Biochemist: How does a binder grip a helical surface where histidines, small hydroxyl groups and acids are mixed with hydrophobic side chains? That is the problem posed by the cellobiose-specific PTS IIA component from Enterococcus.

The target sequence is: MENKLVEEDWIIGLILQGGSARSLAMQAIDQASIGQYQQSEALMSQAHEALSIAHDYHSLLTHETIEEAVLPTPLLLMHGQDHLMSAITTIDMADRMILLYRRLDKGGI

The starting nanobody is: QVQLQESGGGLVQAGGSLRLSCAVSGSTSGIIVLGWYRQAPGKQREFVASITRHGILAYRDSVKGRFTISRDNAKNTVYLQMNSLKPEDTAVYYCNALKRIGSNPFRYDSYWGQGTQVTVSS

A model of the two together, with the target as the first chain:
């Protein structure tokens, strides 16, 4: 019987949840661009939840790496981390872009 | 700044059960994984079970089906239900918390309890 943790499911979870978080943030920007701010806020809430779940998977991967002193499969972990970092950046920028759309609606000429 | 206090260890005969508890206190926001590790004399500390903030579970293969990790957020307590205990489960069991620092996914603090002895006799 194998004594190691199931790393493949965690990497898949990291990639899927990170990708979902990014996609939801992009959709939130799209909704804000057409003035649908309630829908935009709902999509951002979903993006933050997906990002939070991606962090859970990432913490499992990095905690085992730290405690086991064994490097994971570098390419797959790097790919998952790229998705996570892309999601973080996209959500941060989406917040700012949605604020910009709201300001254009309220105060722009 | 996170404090972990284990309890529930003791002496039990093979086939018996114990429930370990870990009270979590202090600066607990940012904790993303709570878990149990064990260390037998002369051996390295080994992973037993963990639960993430969102309830994603992980178990060492040798304890699957026998041990169950759970948490009670209202009491800030994580539990390890140990059934069908075997002499090879004899160890000091440690509670562990992994806390993410800020938004950086590569920065963590790890916190450990003092441990509780579990002894399984034949």
């Amino acid at each position: 019987m194998e004594n190691k943790l199931v790393e493949e499911d965690w990497i898949i979870g990291l990639i899927l949840q990170g990708g979902s978080a990014r996609s939801l943030a992009m959709q939130a920007i799209d909704q804000a661009s057409i003035g649908q701010y309630q829908q935009s806020e709902a999509l951002m809430s979903q993006a933050h939840e997906a990002l939070s779940i991606a962090h859970d998977y990432h913490s499992l991967l990095t905690h085992e790496t730290i405690e086991e002193a064994v490097l994971p499969t570098p390419l797959l972990l790097m790919h998952g981390q790229d998705h996570l970092m892309s999601a973080i950046t996209t959500i941060d920028m989406a917040d700012r872009m949605i604020l910009l759309y709201r300001r254009l609606d309220k105060g722009g000429i | 700044q996170v404090q972990l206090q284990e309890s529930g260890g003791g002496l039990v005969q093979a086939g018996g059960s114990l429930r370990l508890s870990c009270a979590v206190s202090g600066s607990t926001s940012g904790i993303i994984v709570l878990g149990w590790y064990r260390q037998a004399p002369g051996k390295q500390r080994e992973f037993v079970a963990s639960i993430t903030r969102h309830g994603i579970l992980a178990y060492r293969d040798s304890v699957k089906g026998r041990f169950t990790i759970s948490r009670d957020n209202a009491k800030n307590t994580v539990y390890l239900q140990m059934n069908s205990l075997k002499p090879e489960d004899t160890a000091v069991y440690y509670c562990n918390a992994l806390k993410r620092i800020g938004s950086n996914p590569f920065r963590y603090d790890s916190y450990w309890g003092q441990g509780t002895q579990v002894t399984v006799s034949s």

Structural biologist: Polar groups that lose their water need new partners, so both shape and hydrogen bonding count. All structures and binding effects here come from prediction, not laboratory measurement. Numbering runs sequentially along each chain, without an antibody scheme. Each step edits the incumbent, the best nanobody so far.

Biochemist: Following I32L in CDR1, how does the binder compare with the starting design?

Structural biologist: It is predicted to bind worse. Ile32 only grazes target Asp56 and Ser59, and the leucine variant has no reliable placement. Such light contacts don't explain the loss.

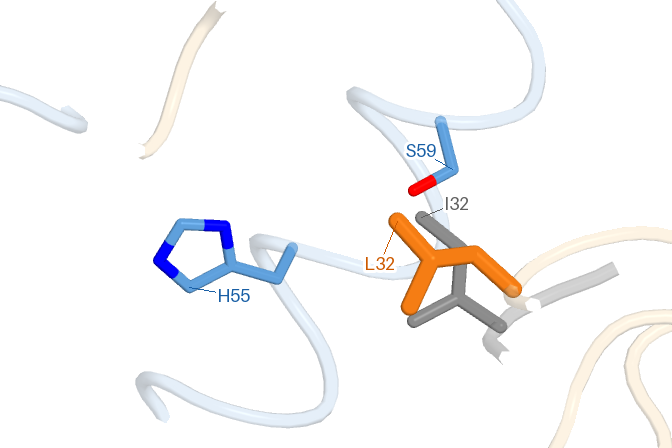
I32L near target His55 and Ser59, with the old side chain gray, the new one orange and target residues blue. Dashes in these pictures mark polar contacts in a single prediction; the text follows the consensus of the predictions, so the two can differ.

Biochemist: Is the I56E, S110R variant tighter or looser?

Structural biologist: Looser, in the prediction. Ile56 in CDR2 rests against target Tyr57, while Ser110 in CDR3 brushes target His63. The variant doesn't dock convincingly. Glutamate may suit that hydrophobic contact poorly, especially near target Asp56, but either edit could be responsible.

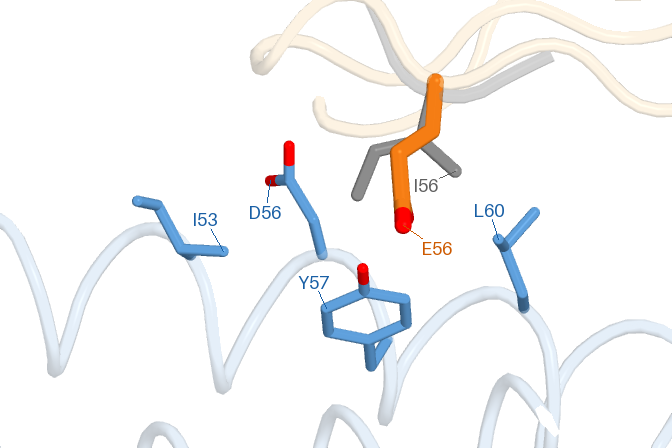
I56E laid onto the earlier pose, near target Asp56, Tyr57 and Leu60.

Biochemist: What would you expect from I56S with Y108D?

Structural biologist: Expect weaker binding, probably. Tyr108 in CDR3 hydrogen-bonds to target His58 and lies against Ser59. Both edits replace bulky interface side chains with small polar ones, which may be why no dependable pose emerges.

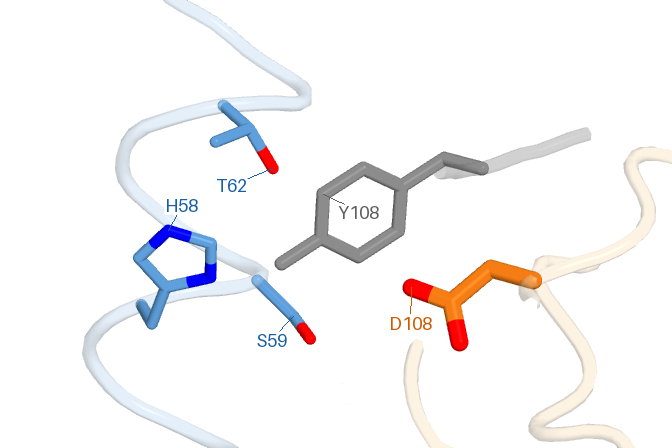
Y108D near target His58, Ser59 and Thr62.

Biochemist: How does the binder compare after L98Y and R100Q in CDR3?

Structural biologist: It is predicted to bind far better and becomes the incumbent. Tyr98 keeps leucine's packing against target Ser59 and His63, and adds hydrogen bonds to the side chain and backbone of Thr62. Gln100 largely gives up arginine's contact with target His55, which binder Ile32 now meets. The tyrosine's combination of ring and hydroxyl is a plausible cause, though the edits aren't separated.

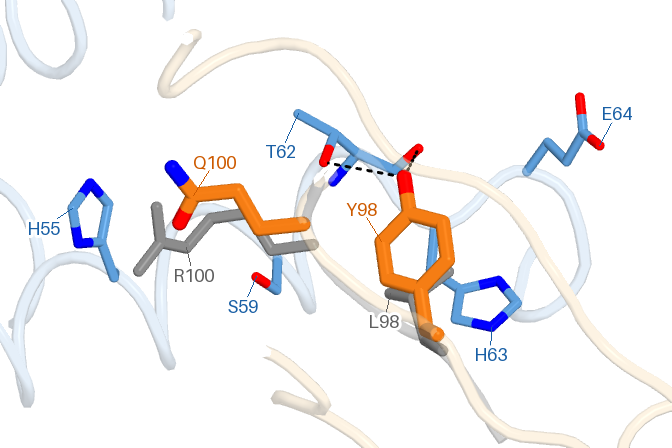
L98Y and R100Q with target His55, Ser59, Thr62 and His63.

Biochemist: Tighter or looser with F106H and S110R?

Structural biologist: Much looser, as modelled. Phe106 in CDR3 sits against target His58, Gln81 and Met85, whereas the more polar histidine holds no lasting contact. Arg110 gains a salt bridge to target Glu67, but binder Tyr98 loses a hydrogen bond to Thr62. An exposed charge pair apparently cannot repay those losses.

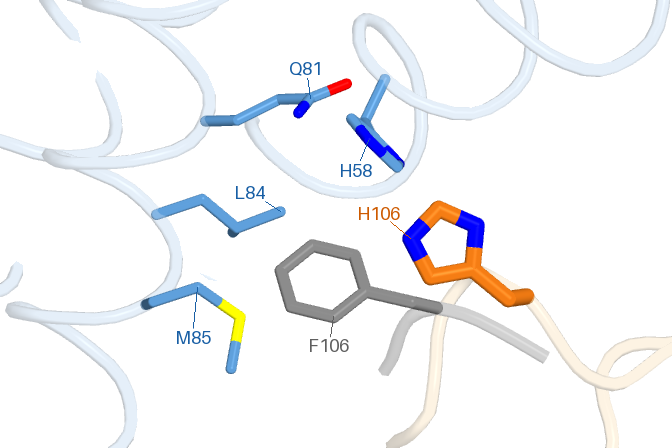
F106H near target His58, Gln81, Leu84 and Met85.

Biochemist: What should I expect from I32G, R53D, H54Q and Y98M?

Structural biologist: Expect much weaker binding, with no trustworthy pose. In CDR2, Arg53 forms a salt bridge with target Asp56, and His54 hydrogen-bonds to target Ser52 and Asp56. Aspartate at 53 would put acid beside acid. Glycine also removes packing and methionine lacks tyrosine's hydroxyl, so the blame can't be assigned.

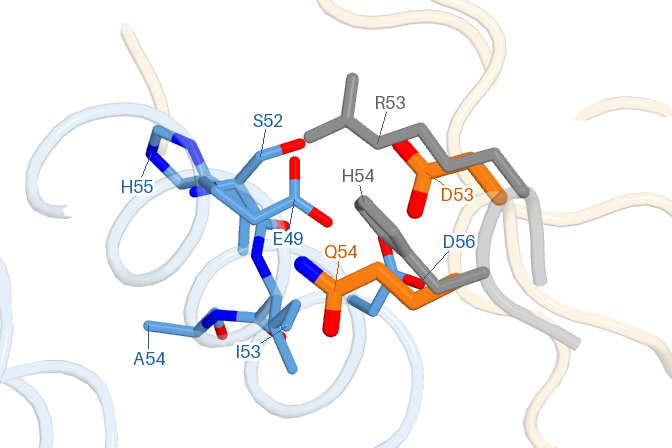
H54Q and R53D laid onto the earlier pose, near target Ser52, Ile53 and Asp56.

Biochemist: Following I32M, S50N, I56H and Y108R, how does it compare?

Structural biologist: It is predicted to bind worse. Met32 keeps isoleucine's contacts and Asn50 in CDR2 settles against target Leu60, but His56 loses that leucine. Arg108 still hydrogen-bonds to target His58 and trades its bond to Ser59 for one to Thr62. Binder Thr52 loses its bond to target Asp56, so a loosened CDR2 may contribute.

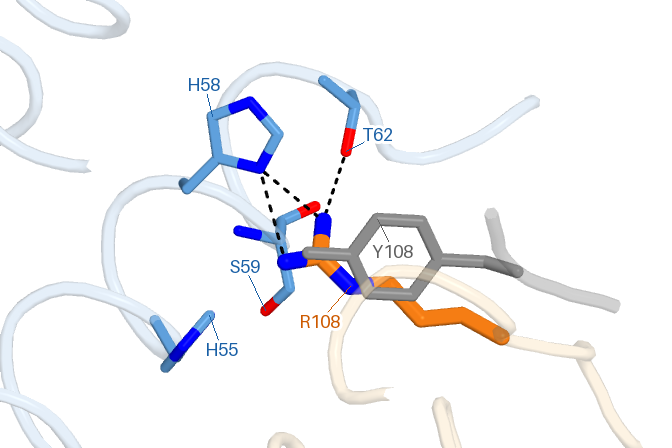
Y108R with target His58, Ser59 and Thr62.

Biochemist: Is H54N alone a tighter or looser binder?

Structural biologist: Tighter, by prediction, making it the incumbent. Asn54 preserves histidine's hydrogen bonds to target Ser52 and Asp56 and adds one to the Ser52 backbone, although binder Arg53 lets go of that serine. The compact amide seems to fit this polar spot better than the ring.

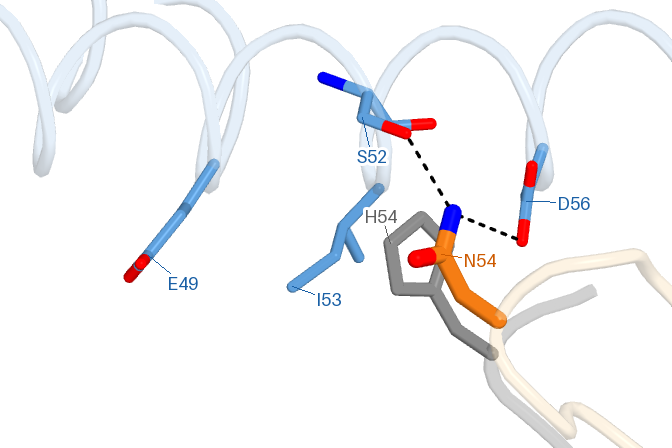
H54N with target Ser52, Ile53 and Asp56.

Biochemist: What would L34N with S110T do?

Structural biologist: Likely weaken binding. Position 34 in CDR1 has no persistent target contact either way, and Thr110 loses serine's faint touch on target His63. Binder Asn96 also loses its hydrogen bond to that histidine. The effect may be indirect, perhaps through Leu34 supporting the fold.

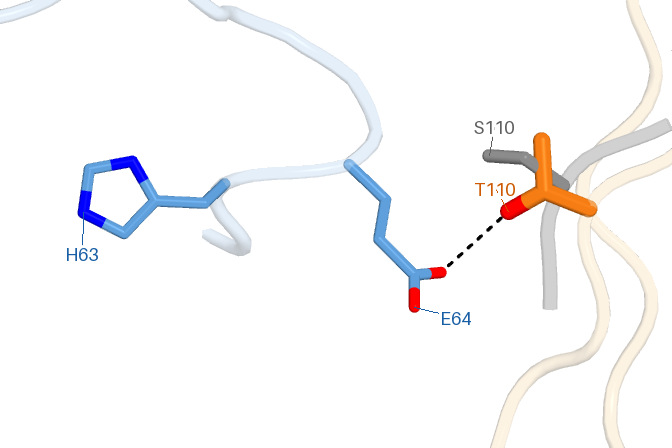
S110T near target His63 and Glu64.

Biochemist: How does the binder fare following I56V, N96H, Y98D and S110D?

Structural biologist: Far worse in the prediction, and it can't be placed reliably. The edits shorten the side chain against target Tyr57 and Leu60 and alter the CDR3 residues around target His63. Aspartate at 98 has neither tyrosine's surface nor its reach toward Thr62, making it one suspect among several.

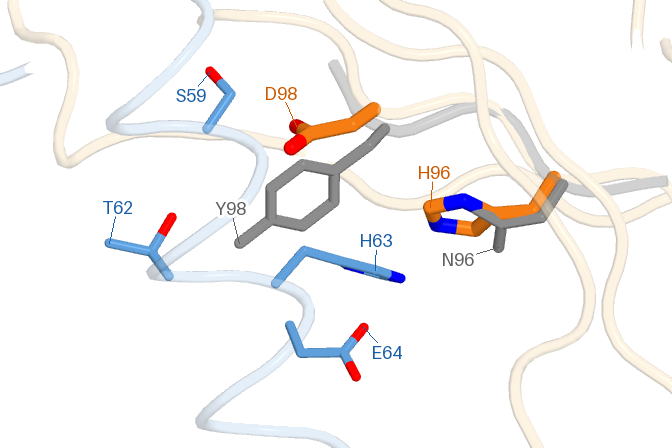
Y98D and N96H near target Ser59, Thr62 and His63.

Biochemist: Tighter or looser with T52I?

Structural biologist: Predicted to be much looser, with no settled pose. Thr52 in CDR2 hydrogen-bonds to target Asp56 while touching Leu60. Isoleucine keeps the branching but adds bulk and removes the hydroxyl, probably crowding the carboxylate and depriving it of a partner.

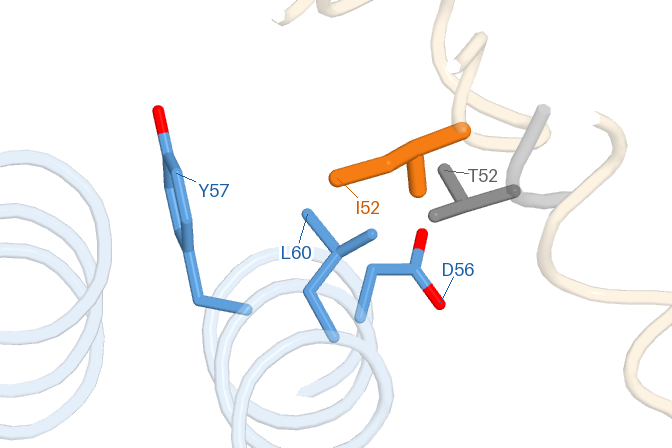
T52I near target Asp56, Tyr57 and Leu60.

Biochemist: What would you expect from T52N and Y98R?

Structural biologist: Expect much weaker binding. Both new side chains can donate hydrogen bonds, yet no credible complex forms. Threonine's fit at target Asp56 and tyrosine's at Thr62 may depend on geometry as well as polarity, though either edit could account for the result.

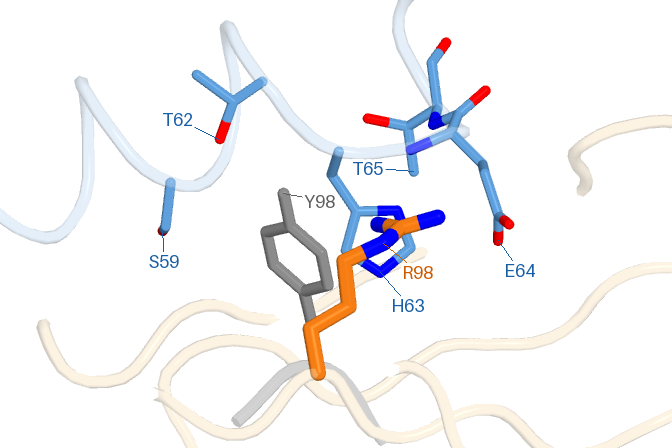
Y98R laid onto the earlier pose, near target Ser59, Thr62 and His63.

Biochemist: How does it compare after I56V, A58E, Y98H and Y108F?

Structural biologist: It is modelled as far worse, and its position is uncertain. Valine trims the contact with target Tyr57 and Leu60, and glutamate puts a charge where CDR2's Ala58 meets target Trp10. Histidine shortens the reach toward target Thr62, while phenylalanine lacks Tyr108's hydroxyl for bonding to the target histidines. Any of these could matter.

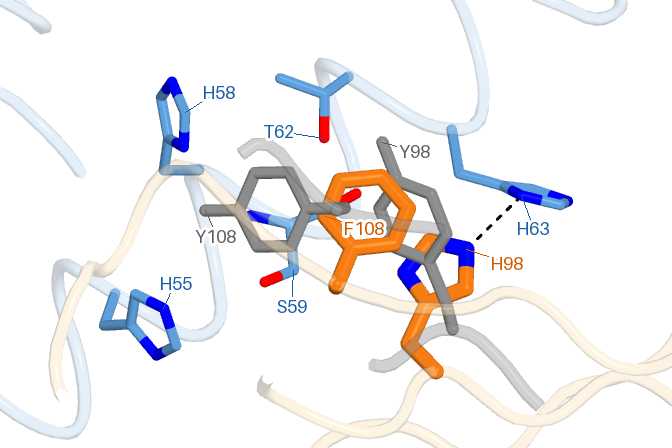
Y98H and Y108F near target His55, His58, Thr62 and His63.

Biochemist: Is the I32L, V33I, I101R, S110D variant tighter or looser?

Structural biologist: Tighter, as computed, and all these edits enter the incumbent. In CDR1, Ile33 extends valine's contact with target Leu60 to Ser59 and His63. Asp110 hydrogen-bonds to target His63, while binder Asn96 releases it. Leu32 keeps target His55 and Ser59 but leaves Asp56, and position 101 stays clear of the target. Fuller packing and the new bond may both help. I32L alone hurt the starting design, so it is either context-dependent or outweighed here.

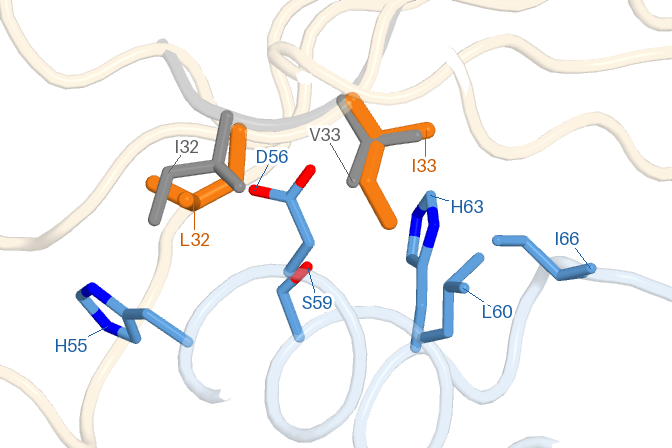
I32L and V33I with target His55, Ser59, Leu60 and His63.

Biochemist: What should S50N with F106Y do?

Structural biologist: Probably weaken binding. Position 50 makes only glancing contact either way. Phe106 nestles among target His58, Gln81, Leu84 and Met85, but tyrosine retains only Met85, and binder Pro105 loses its backbone bond to target His55. The patch may accommodate the extra hydroxyl poorly.

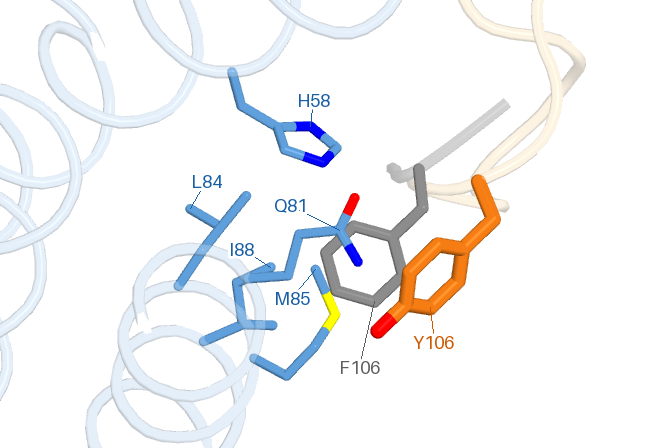
F106Y near target His58, Gln81, Leu84 and Met85.

Biochemist: Following I33R and Y98E, how does the binder compare?

Structural biologist: It is predicted to bind worse. Both new residues hydrogen-bond to target Ser59 and His63, but both stop packing against Ser59, and the bonds from position 98 to target Thr62 disappear. Burying charged groups may cost more than their new bonds return.

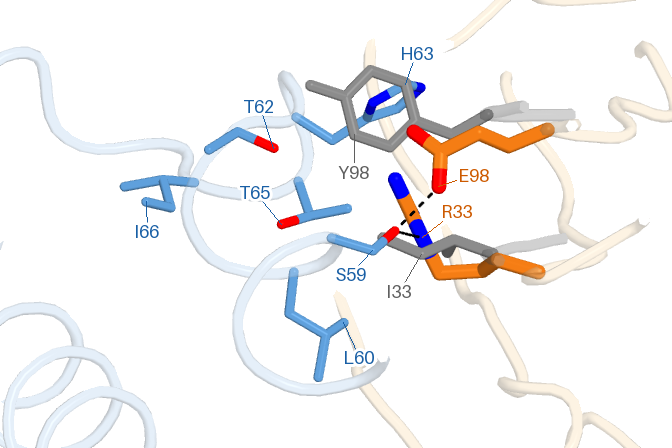
I33R and Y98E with target Ser59, Leu60, Thr62 and His63.

Biochemist: Tighter or looser with I33D, I56E, F106V and D110Y?

Structural biologist: Much looser by prediction, with no convincing docking. Acids replace the isoleucines flanking target Leu60, valine shrinks the side chain facing Leu84 and Met85, and the aspartate bonded to His63 is gone. Lost hydrophobic packing is a reasonable guess, but no edit is isolated.

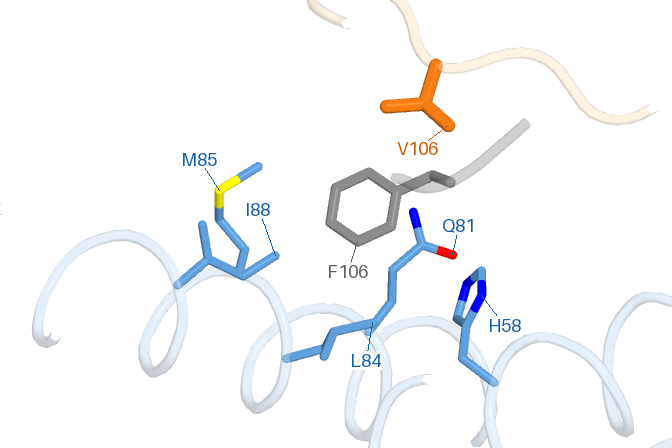
F106V laid onto the earlier pose, near target His58, Leu84 and Met85.

Biochemist: What would you expect from F106Y with Y108M?

Structural biologist: Expect much weaker binding. Tyr106 keeps target His58 and Gln81 but loses Leu84 and Met85. Met108 makes no stable contact, where tyrosine bonded to target His55 and His58 and packed along Ser59 and Thr62. The drop exceeds that of the earlier F106Y variant, suggesting that Tyr108 matters, although that variant also carries S50N.

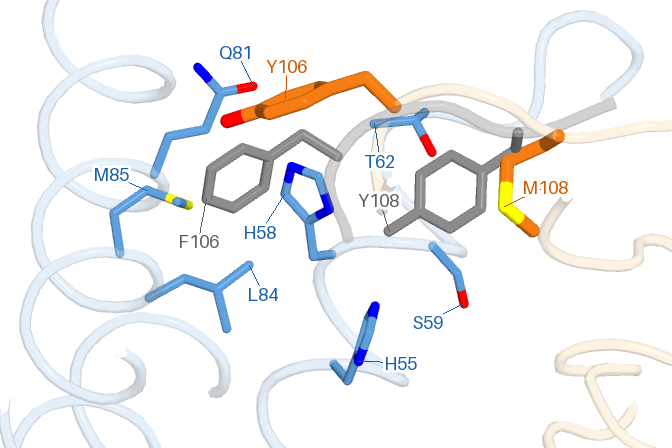
F106Y and Y108M near target His55, His58, Leu84 and Met85.

Biochemist: How does it compare following Y98F and Y108D?

Structural biologist: It is predicted to bind far worse. Phe98 still lies against target Ser59 and His63 but, lacking the hydroxyl, cannot bond to Thr62. Asp108 merely skims target Thr62 and gives up the bonds to His55 and His58. Both losses probably contribute.

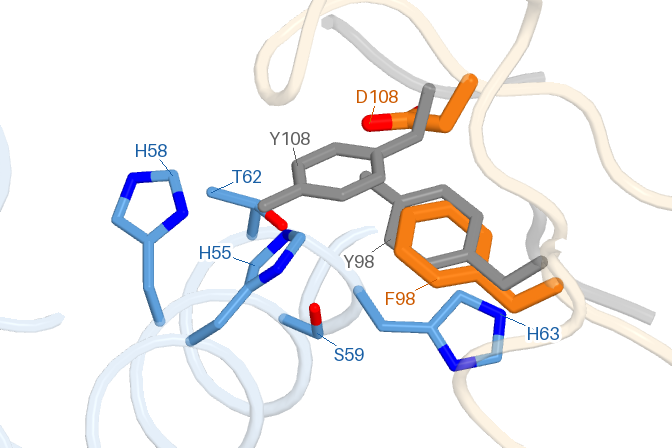
Y98F and Y108D with target His55, His58, Thr62 and His63.

Biochemist: Which design comes out best overall?

Structural biologist: The one carrying I32L, V33I, H54N, L98Y, R100Q, I101R and S110D. Its interface is confidently modelled, and it is predicted to bind far better than the start.

Its sequence is: QVQLQESGGGLVQAGGSLRLSCAVSGSTSGILILGWYRQAPGKQREFVASITRNGILAYRDSVKGRFTISRDNAKNTVYLQMNSLKPEDTAVYYCNAYKQRGSNPFRYDDYWGQGTQVTVSS

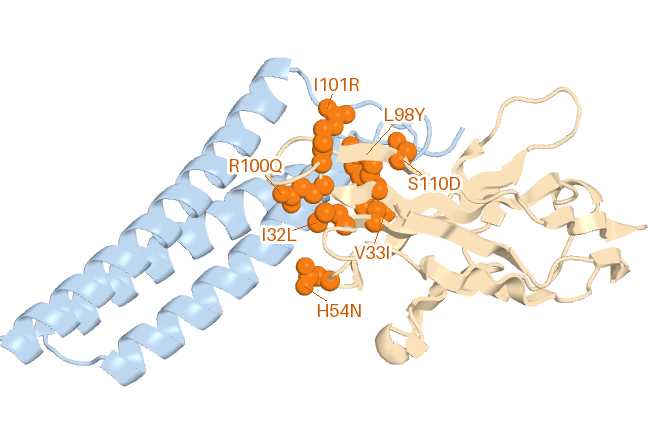
The whole final complex, with the target pale blue, the binder pale orange and side chains that differ from the start as orange spheres.

Biochemist: So what does this target want from a binder?

Structural biologist: The predictions favor compact hydrogen-bonding residues, Thr52 and Asn54, beside a positive Arg53, all gathered around target Asp56. They favor aliphatic side chains at binder positions 33 and 56 around target Leu60, and phenylalanine at 106 against target Leu84 and Met85. Tyrosines at 98 and 108 supply both packing and hydrogen bonds, the first to target Thr62 and the second to His55 and His58. Asp110 offers target His63 a partner, and in the framework, Arg60 pairs with target Glu67 and Glu68, and Asp61 with target Lys4.

The predictions argue against isoleucine at 52, charges at the hydrophobic contacts, more polar rings at 106 and replacing the tyrosines at 98 and 108. Only the lessons from T52I and H54N among these rest on single edits, so the others are more tentative.